The binder covers a patch of the sulfur carrier protein ThiS from Shewanella where nonpolar side chains on strands and an adjoining loop are bordered by glutamates and by an arginine on a short helix. The binder is a nanobody (VHH) of 119 residues. Every structure and outcome given here reflects how a structure prediction model sees the interface, and none comes from an experiment.

Target sequence: MKVRQVVNEGITVIEIHINGEPHQLAATISLTKLLKARHIEPQSIAVVVNEIIIPRSQWPQHQCEMGDVIELFSAVAGG

Starting nanobody: EVQLVESGGGLVQPGGSLRLSCAASGRTGSIYYMGWFRQAPGQEREFVALIALKDDSTDYSDSAKGRFTISRDNAKNTVYLQMNSLKPEDTGVYFCAAIIRGPRPYAYWGQGTQVTVSS

Folding the sequences together gives this model.
């Protein structure tokens, strides 16, 4: 698990990694909201957080937290 | 390099069953997850099922849940998809995927096996 804390100009942000790239969040959000924000069709992917498959029935309740390593697996989701 | 070979596709009547197999060969030691995606003509490839090789945890698409079961043979780097209660909308090419451990996940894909559900 890669954890990176970022403190910038007195603002605390949550940093997660999605498919190897860092992403900044202002607050925790659910996997469902994360996918909607990225315009990802749920039918096209599987989601793994910190090496644990997260079943899609749990996505609305699963909150993304500081240091999460999220892997999205899709045939059409290039980098 | 990892090579994936799918088998088990065919023509089946609605309500029938098929069992797909996917054998991984080559440098398989970095494989974390194996799974199945499918593609109907004119459609994007969609997720069907995924299994973690570490602990056999799984996820299924909404259309597969309750009808399809992913499983694996620990000794042979082979995964299976048992497909029951097949419907015409399950028709398509089924692709095996092997997902590689690393900071940027990468997938190897098989060539696919055709599944046709038709009366």
């Amino acid at each position: 698990m890669k954890v990176r804390q970022v403190v910038n100009e007195g603002i605390t942000v949550i940093e997660i990694h999605i498919n190897g790239e860092p992403h900044q969040l202002a607050a925790t959000i659910s996997l469902t909201k994360l996918l909607k924000a990225r315009h990802i069709e749920p039918q096209s992917i599987a989601v793994v957080v910190n090496e644990i498959i997260i079943p899609r029935s749990q996505w609305p309740q699963h909150q993304c937290e500081m240091g999460d390593v999220i892997e999205l697996f899709s045939a059409v989701a290039g980098g | 390099e990892v090579q994936l070979v799918e088998s088990g596709g065919g023509l089946v009547q609605p309500g029938g069953s098929l069992r797909l197999s996917c054998a991984a060969s080559g440098r398989t030691g970095s494989i974390y997850y194996m799974g199945w995606f499918r593609q109907a003509p004119g459609q994007e490839r969609e997720f069907v099922a995924l299994i973690a090789l570490k602990d056999d945890s799984t996820d299924y698409s909404d259309s597969a849940k309750g009808r399809f079961t992913i499983s694996r043979d620990n000794a042979k780097n082979t995964v299976y998809l048992q497909m029951n209660s097949l419907k015409p909308e399950d028709t398509g090419v089924y692709f095996c995927a092997a997902i590689i451990r690393g900071p940027r996940p990468y997938a190897y894909w098989g060539q696919g096996t055709q599944v046709t559900v038709s009366s």

Residues are numbered sequentially along each chain, not by an antibody scheme. At the start, binder Y33, L50 and I99 share the nonpolar surface formed by target A46, V48, I53 and F73. Binder Y32 and R101 engage target E51, while binder D59 and Y60 meet target R56. The nanobody framework also contributes F47 near target Q43, and F37, R45 and W109 around target S74 and A75. Each trial mutates the incumbent, the best design so far, and is judged against it.

Trial 1 makes L50R in CDR2, and computed binding goes down. The leucine rests against target A46 and I53, whereas the arginine variant cannot be placed reliably on the target. A long, charged side chain is probably hard to accommodate on this nonpolar spot.

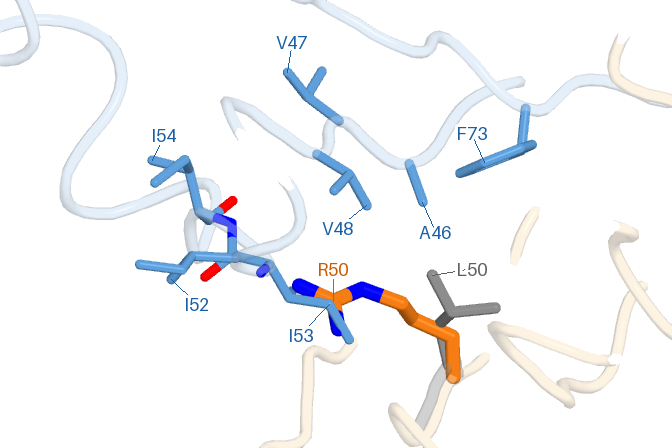
L50R overlaid on the earlier design's pose, with the old side chain gray, the new one orange, and target A46, V48, I53, F73 and neighbors blue. Only one of the repeated predictions is pictured each time, with dashes for its possible hydrogen bonds; a bond that most other predictions lack is treated as absent in the text.

Trial 2 introduces Y32R in CDR1, and predicted affinity is higher. The tyrosine lies against target E51 and hydrogen-bonds to it; the arginine holds no persistent contact, although binder L50 now reaches target F73. A positive charge may suit the nearby glutamates, but the contacts do not establish this. Y32R is carried forward.

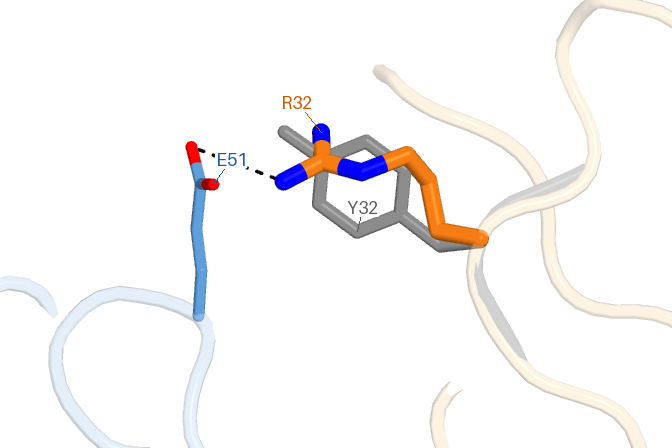
Y32R beside target E51.

In trial 3, I51F/S57D in CDR2 lowers computed binding. Binder position 51 only grazes target I53 with either side chain. Binder S57 hydrogen-bonds to the backbone of target I53, while the aspartate merely brushes target I52 and I53. The lost bond is a plausible cause, though the effects of the two mutations cannot be separated.

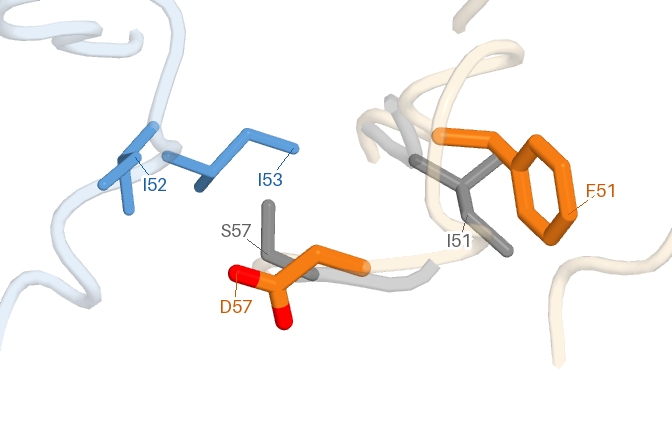
I51F/S57D with target I52 and I53.

Trial 4 tests S57M/D59S, also in CDR2, and predicted affinity is far lower. In the incumbent, D59 lies against target P55 and R56, forming both a salt bridge with that arginine and a hydrogen bond to its backbone. The variant gives up this carboxylate along with the hydroxyl of binder S57, and has no dependable binding mode. Either loss could contribute.

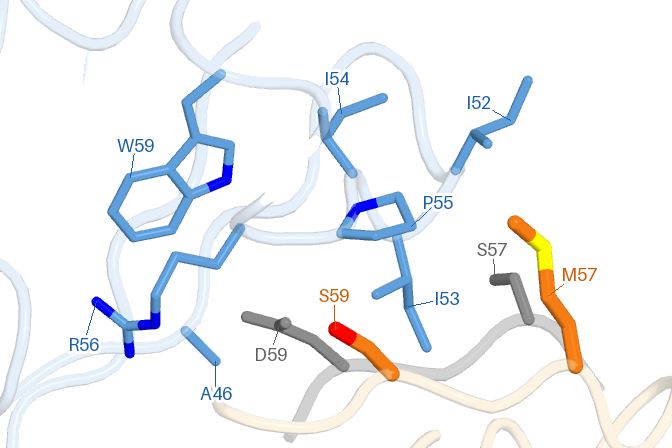
S57M/D59S near target I53, P55 and R56.

With D59I alone, in trial 5, computed binding drops steeply. Isoleucine can neither pair with the charge of target R56 nor accept a hydrogen bond through its side chain, and the nanobody's placement becomes uncertain. This suggests that nonpolar contact cannot replace the aspartate's polar interactions.

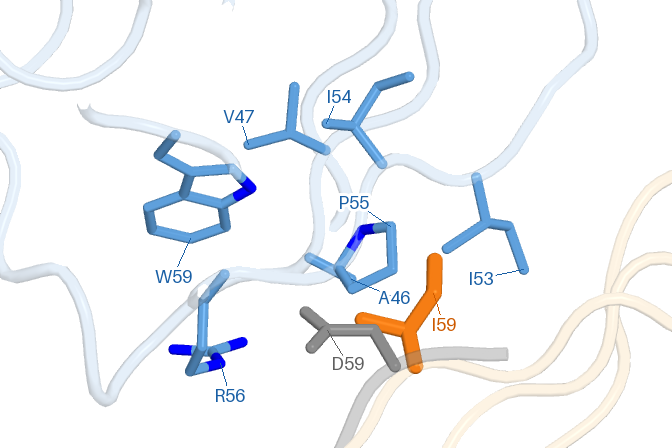
D59I overlaid on the earlier design's pose, near target I54, P55 and R56.

Trial 6, S57Y, gives lower predicted affinity. The tyrosine leans on target I53 and P55 and hydrogen-bonds to target Q58, replacing the serine's bond to the I53 backbone. Elsewhere, binder Y33 gains a bond to the backbone of target E51, but binder K54 loses its salt bridge to that glutamate and binder L50 leaves target F73. The ring's new contacts apparently do not repay what is lost.

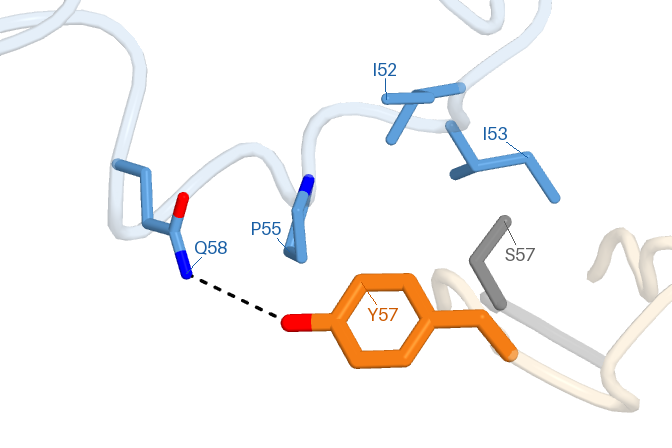
S57Y with target I52, I53, P55 and Q58.

Trial 7 combines A52W/R104D, in CDR2 and CDR3, and computed binding goes down. The tryptophan extends the alanine's contact with target I53 to E51 and I52, and binder Y33 again gains its backbone bond. However, the aspartate loses the salt bridge from binder R104 to target E21. Also gone are the salt bridge from binder K54 to target E51, the backbone bond from binder P103 to target G20, and the contact of binder P105 with target F73. Charge reversal, added bulk or both may be responsible.

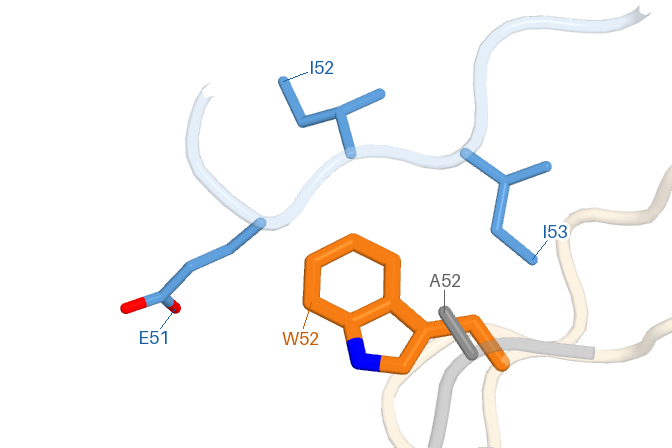
A52W with target E51, I52 and I53.

For T58I in CDR2, trial 8, computed binding goes up. Both threonine and isoleucine only skim target I53 and P55. The gains appear elsewhere, as binder S57 settles against target I53 and binder Y106 against target G79. The benefit may therefore be indirect, perhaps a small change in how the nanobody sits. T58I joins Y32R in the incumbent.

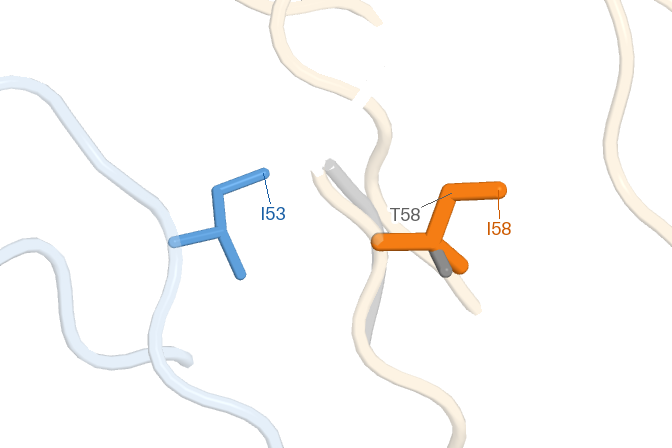
T58I beside target I53.

Trial 9 makes D59N, and predicted affinity is much lower. Asparagine keeps roughly the shape of aspartate and can still form hydrogen bonds, yet no well-defined complex emerges. So conservative a replacement points to the negative charge, and its pairing with target R56, as the important feature.

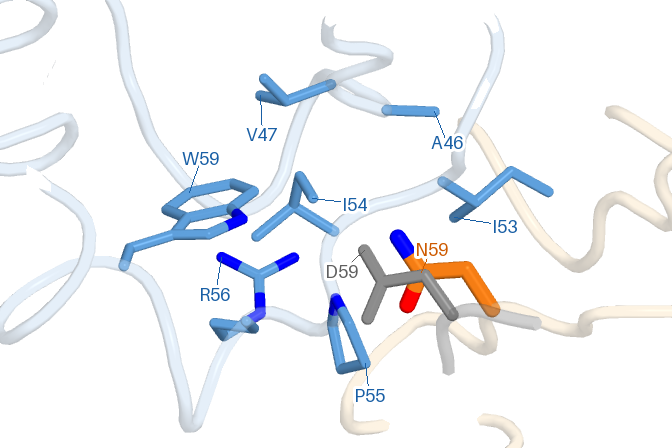
D59N near target I53, P55 and R56.

In trial 10, D59W/Y106L sends computed binding far down. A bulky neutral ring replaces the carboxylate facing target R56, and CDR3 loses the tyrosine that touches target G79. The variant's position is too uncertain for new contacts to be read. Earlier single mutations make D59W the likelier cause, but Y106L is not tested separately.

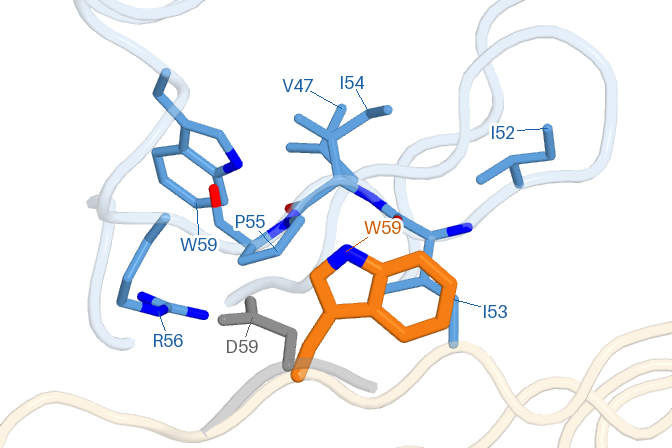
D59W overlaid on the earlier design's pose, near target I53, P55 and R56.

Trial 11 takes D59S by itself, and predicted affinity falls sharply. Serine is polar but short and uncharged, so it cannot reproduce the salt bridge to target R56, and the nanobody finds no convincing placement. D59S could thus account for the result of trial 4 without help from S57M.

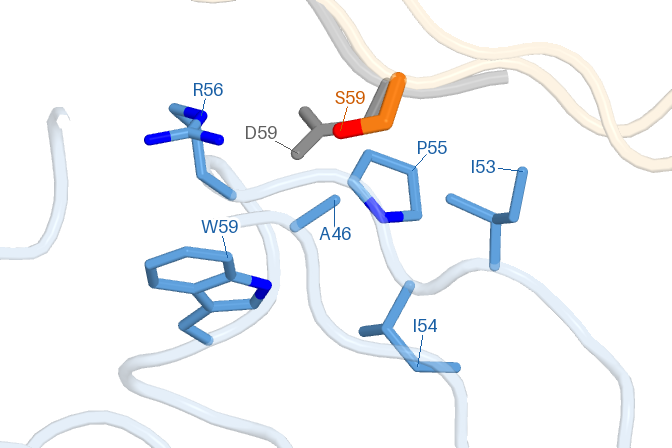
D59S overlaid on the earlier design's pose, near target A46, P55 and R56.

Trial 12, P103F/Y106F in CDR3, leaves computed binding about the same. The backbone hydrogen bond from binder P103 to target G20 gives way to a glancing approach to target N19 and G20, and binder F106 does not keep the tyrosine's contact with target G79. These peripheral interactions seem to matter little, unless the mutations offset each other. Neither is kept.

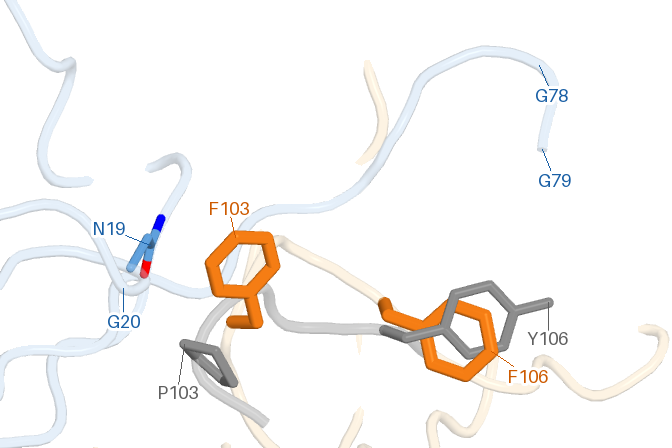
P103F/Y106F with target N19, G20, G78 and G79.

When trial 13 pairs D59N/G102S, predicted affinity is far lower. Binder G102 in CDR3 makes only marginal contact with target E71 in the incumbent, and the variant yields no trustworthy arrangement. Since D59N alone has a similar effect, the missing charge opposite target R56 is probably explanation enough; G102S does not rescue it.

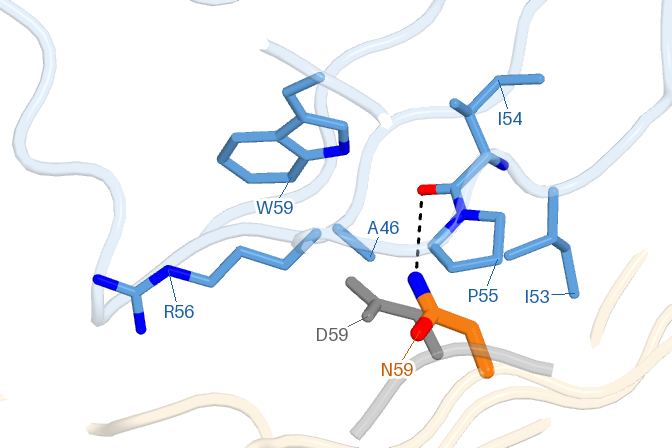
D59N with target I54, P55, R56 and W59.

Trial 14 makes Y33F in CDR1, and predicted affinity is essentially unchanged. The ring stays on target V48 and I53 and additionally reaches F73. Binder R32 gains a salt bridge to target E71, while binder F37, K54 and Y106 lose interactions with target S74, E51 and G79, respectively. The hydroxyl appears dispensable in this background, with gains and losses roughly balancing. The incumbent retains Y33.

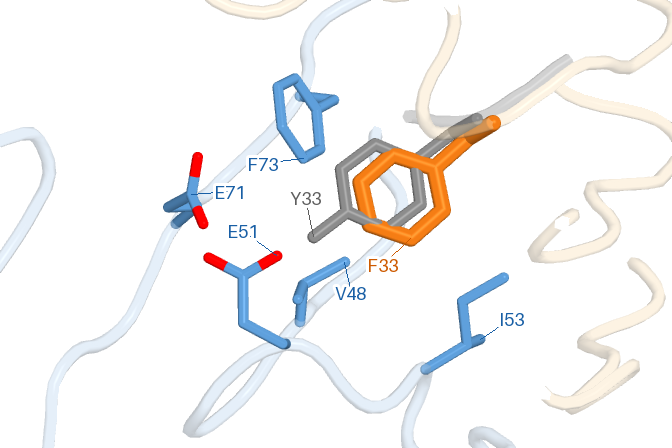
Y33F among target V48, E51, I53, E71 and F73.

D59F, in trial 15, brings a large fall in computed binding. A phenyl ring could in principle lie against target P55 or R56, as the aspartate does, but no reliable complex is predicted. Like every other replacement tried here, it removes the negative charge, which is the likely common cause.

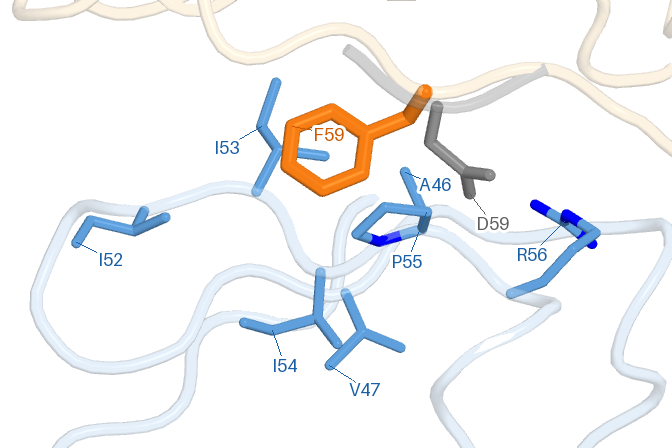
D59F overlaid on the earlier design's pose, near target I53, P55 and R56.

Trial 16 introduces I51D/A107P, and predicted affinity is higher. Binder position 51 remains at the fringe of target I53, while position 107 in CDR3 shifts its faint contact from target G78 and G79 to S74. Binder Y33 gains a hydrogen bond to the backbone of target E51, as binder K54 loses its salt bridge there and binder Y106 leaves target G79. These contacts do not explain the gain. Proline may stiffen CDR3, but neither mutation can be credited alone. Both pass into the incumbent.

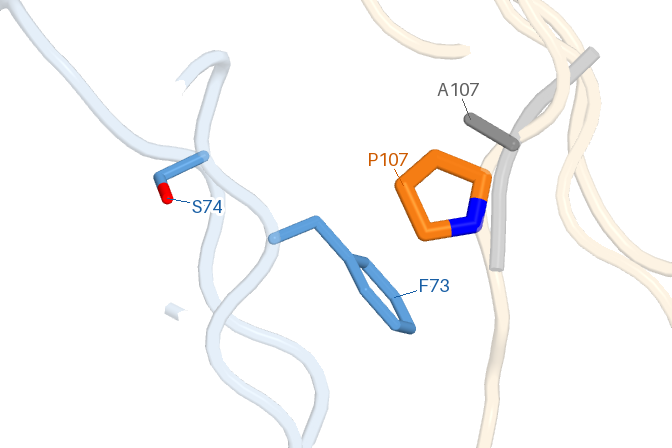
A107P with target F73 and S74.

In trial 17, L50A raises computed binding. The alanine gives up the leucine's contacts with target A46 and I53 and touches F73 instead, as binder F37 now does too. Binder Y33 trades target I53 and the E51 backbone for contact and a hydrogen bond with target E71. A smaller side chain may let the nanobody close more snugly around target F73, which would also fit the result for the bulky L50R. L50A is adopted.

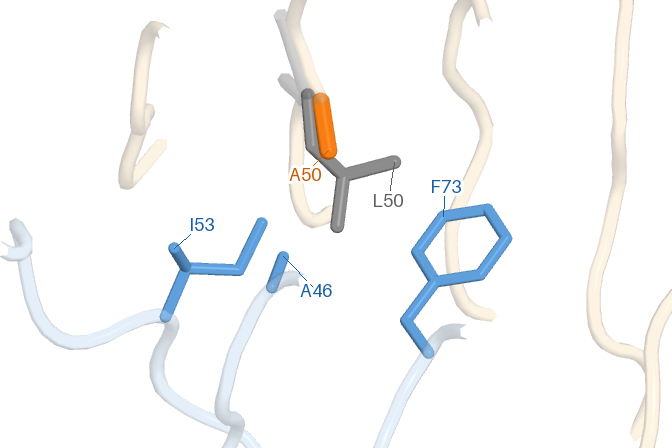
L50A with target A46, I53 and F73.

Trial 18 tests D55N in CDR2, and computed binding holds about level. The aspartate rests on target I52, whereas the asparagine hydrogen-bonds to the backbone of target E51. Binder S57 picks up contact with target I52, and binder K54 no longer lies against target E51. The exchange looks even, suggesting that this charge is not needed. The mutation is not retained.

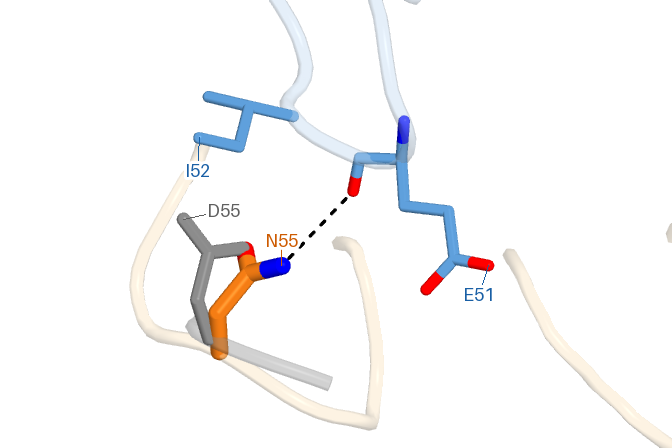
D55N beside target E51 and I52.

The best design overall is the one from trial 17, carrying Y32R/L50A/I51D/T58I/A107P. Its predicted affinity is far higher than that of the starting nanobody, and its interface is modelled with confidence.

Final nanobody: EVQLVESGGGLVQPGGSLRLSCAASGRTGSIRYMGWFRQAPGQEREFVAADALKDDSIDYSDSAKGRFTISRDNAKNTVYLQMNSLKPEDTGVYFCAAIIRGPRPYPYWGQGTQVTVSS

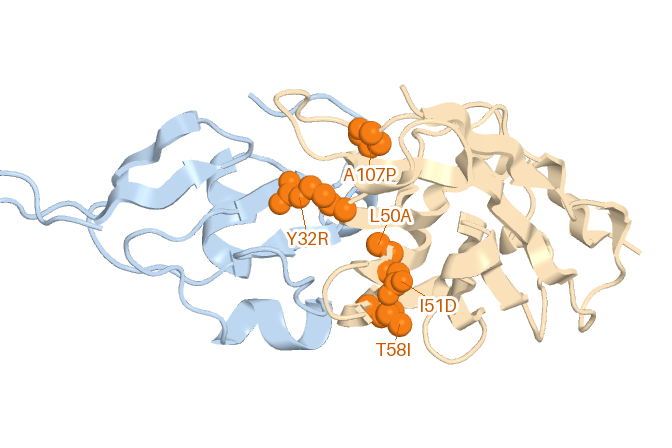
The whole final complex, with the target pale blue, the binder pale orange and the side chains that differ from the start shown as orange spheres.

Against this surface, the predictions most clearly favor an aspartate at binder position 59, engaging both the side chain and the backbone of target R56. They also favor a nonpolar enclosure for target F73, supplied in the final design by binder Y33, F37, A50, A97, I99 and P107. Within it, position 50 does best with a small side chain, and position 33 accepts tyrosine or phenylalanine in the background tested. Framework F47, Y60, R45 and W109 contact the target in both the starting and final designs, but no trial probes them.

Basic binder residues appear to suit the acidic rim: in the final complex, R32 pairs with target E51 and E71, and K54 with target E51. Beside target I53, the predictions favor keeping a small hydrogen-bonding serine at binder position 57. Isoleucine at 58 and the D51/P107 pair also improve computed binding, possibly indirectly.

The predictions argue above all against removing the charge at binder position 59, even with asparagine, and also against arginine at 50 or tyrosine at 57. I51F/S57D and A52W/R104D are disfavored as pairs. Enlarging a side chain to touch more of this target is no assurance of higher predicted affinity, particularly where existing hydrogen bonds and salt bridges are lost in exchange.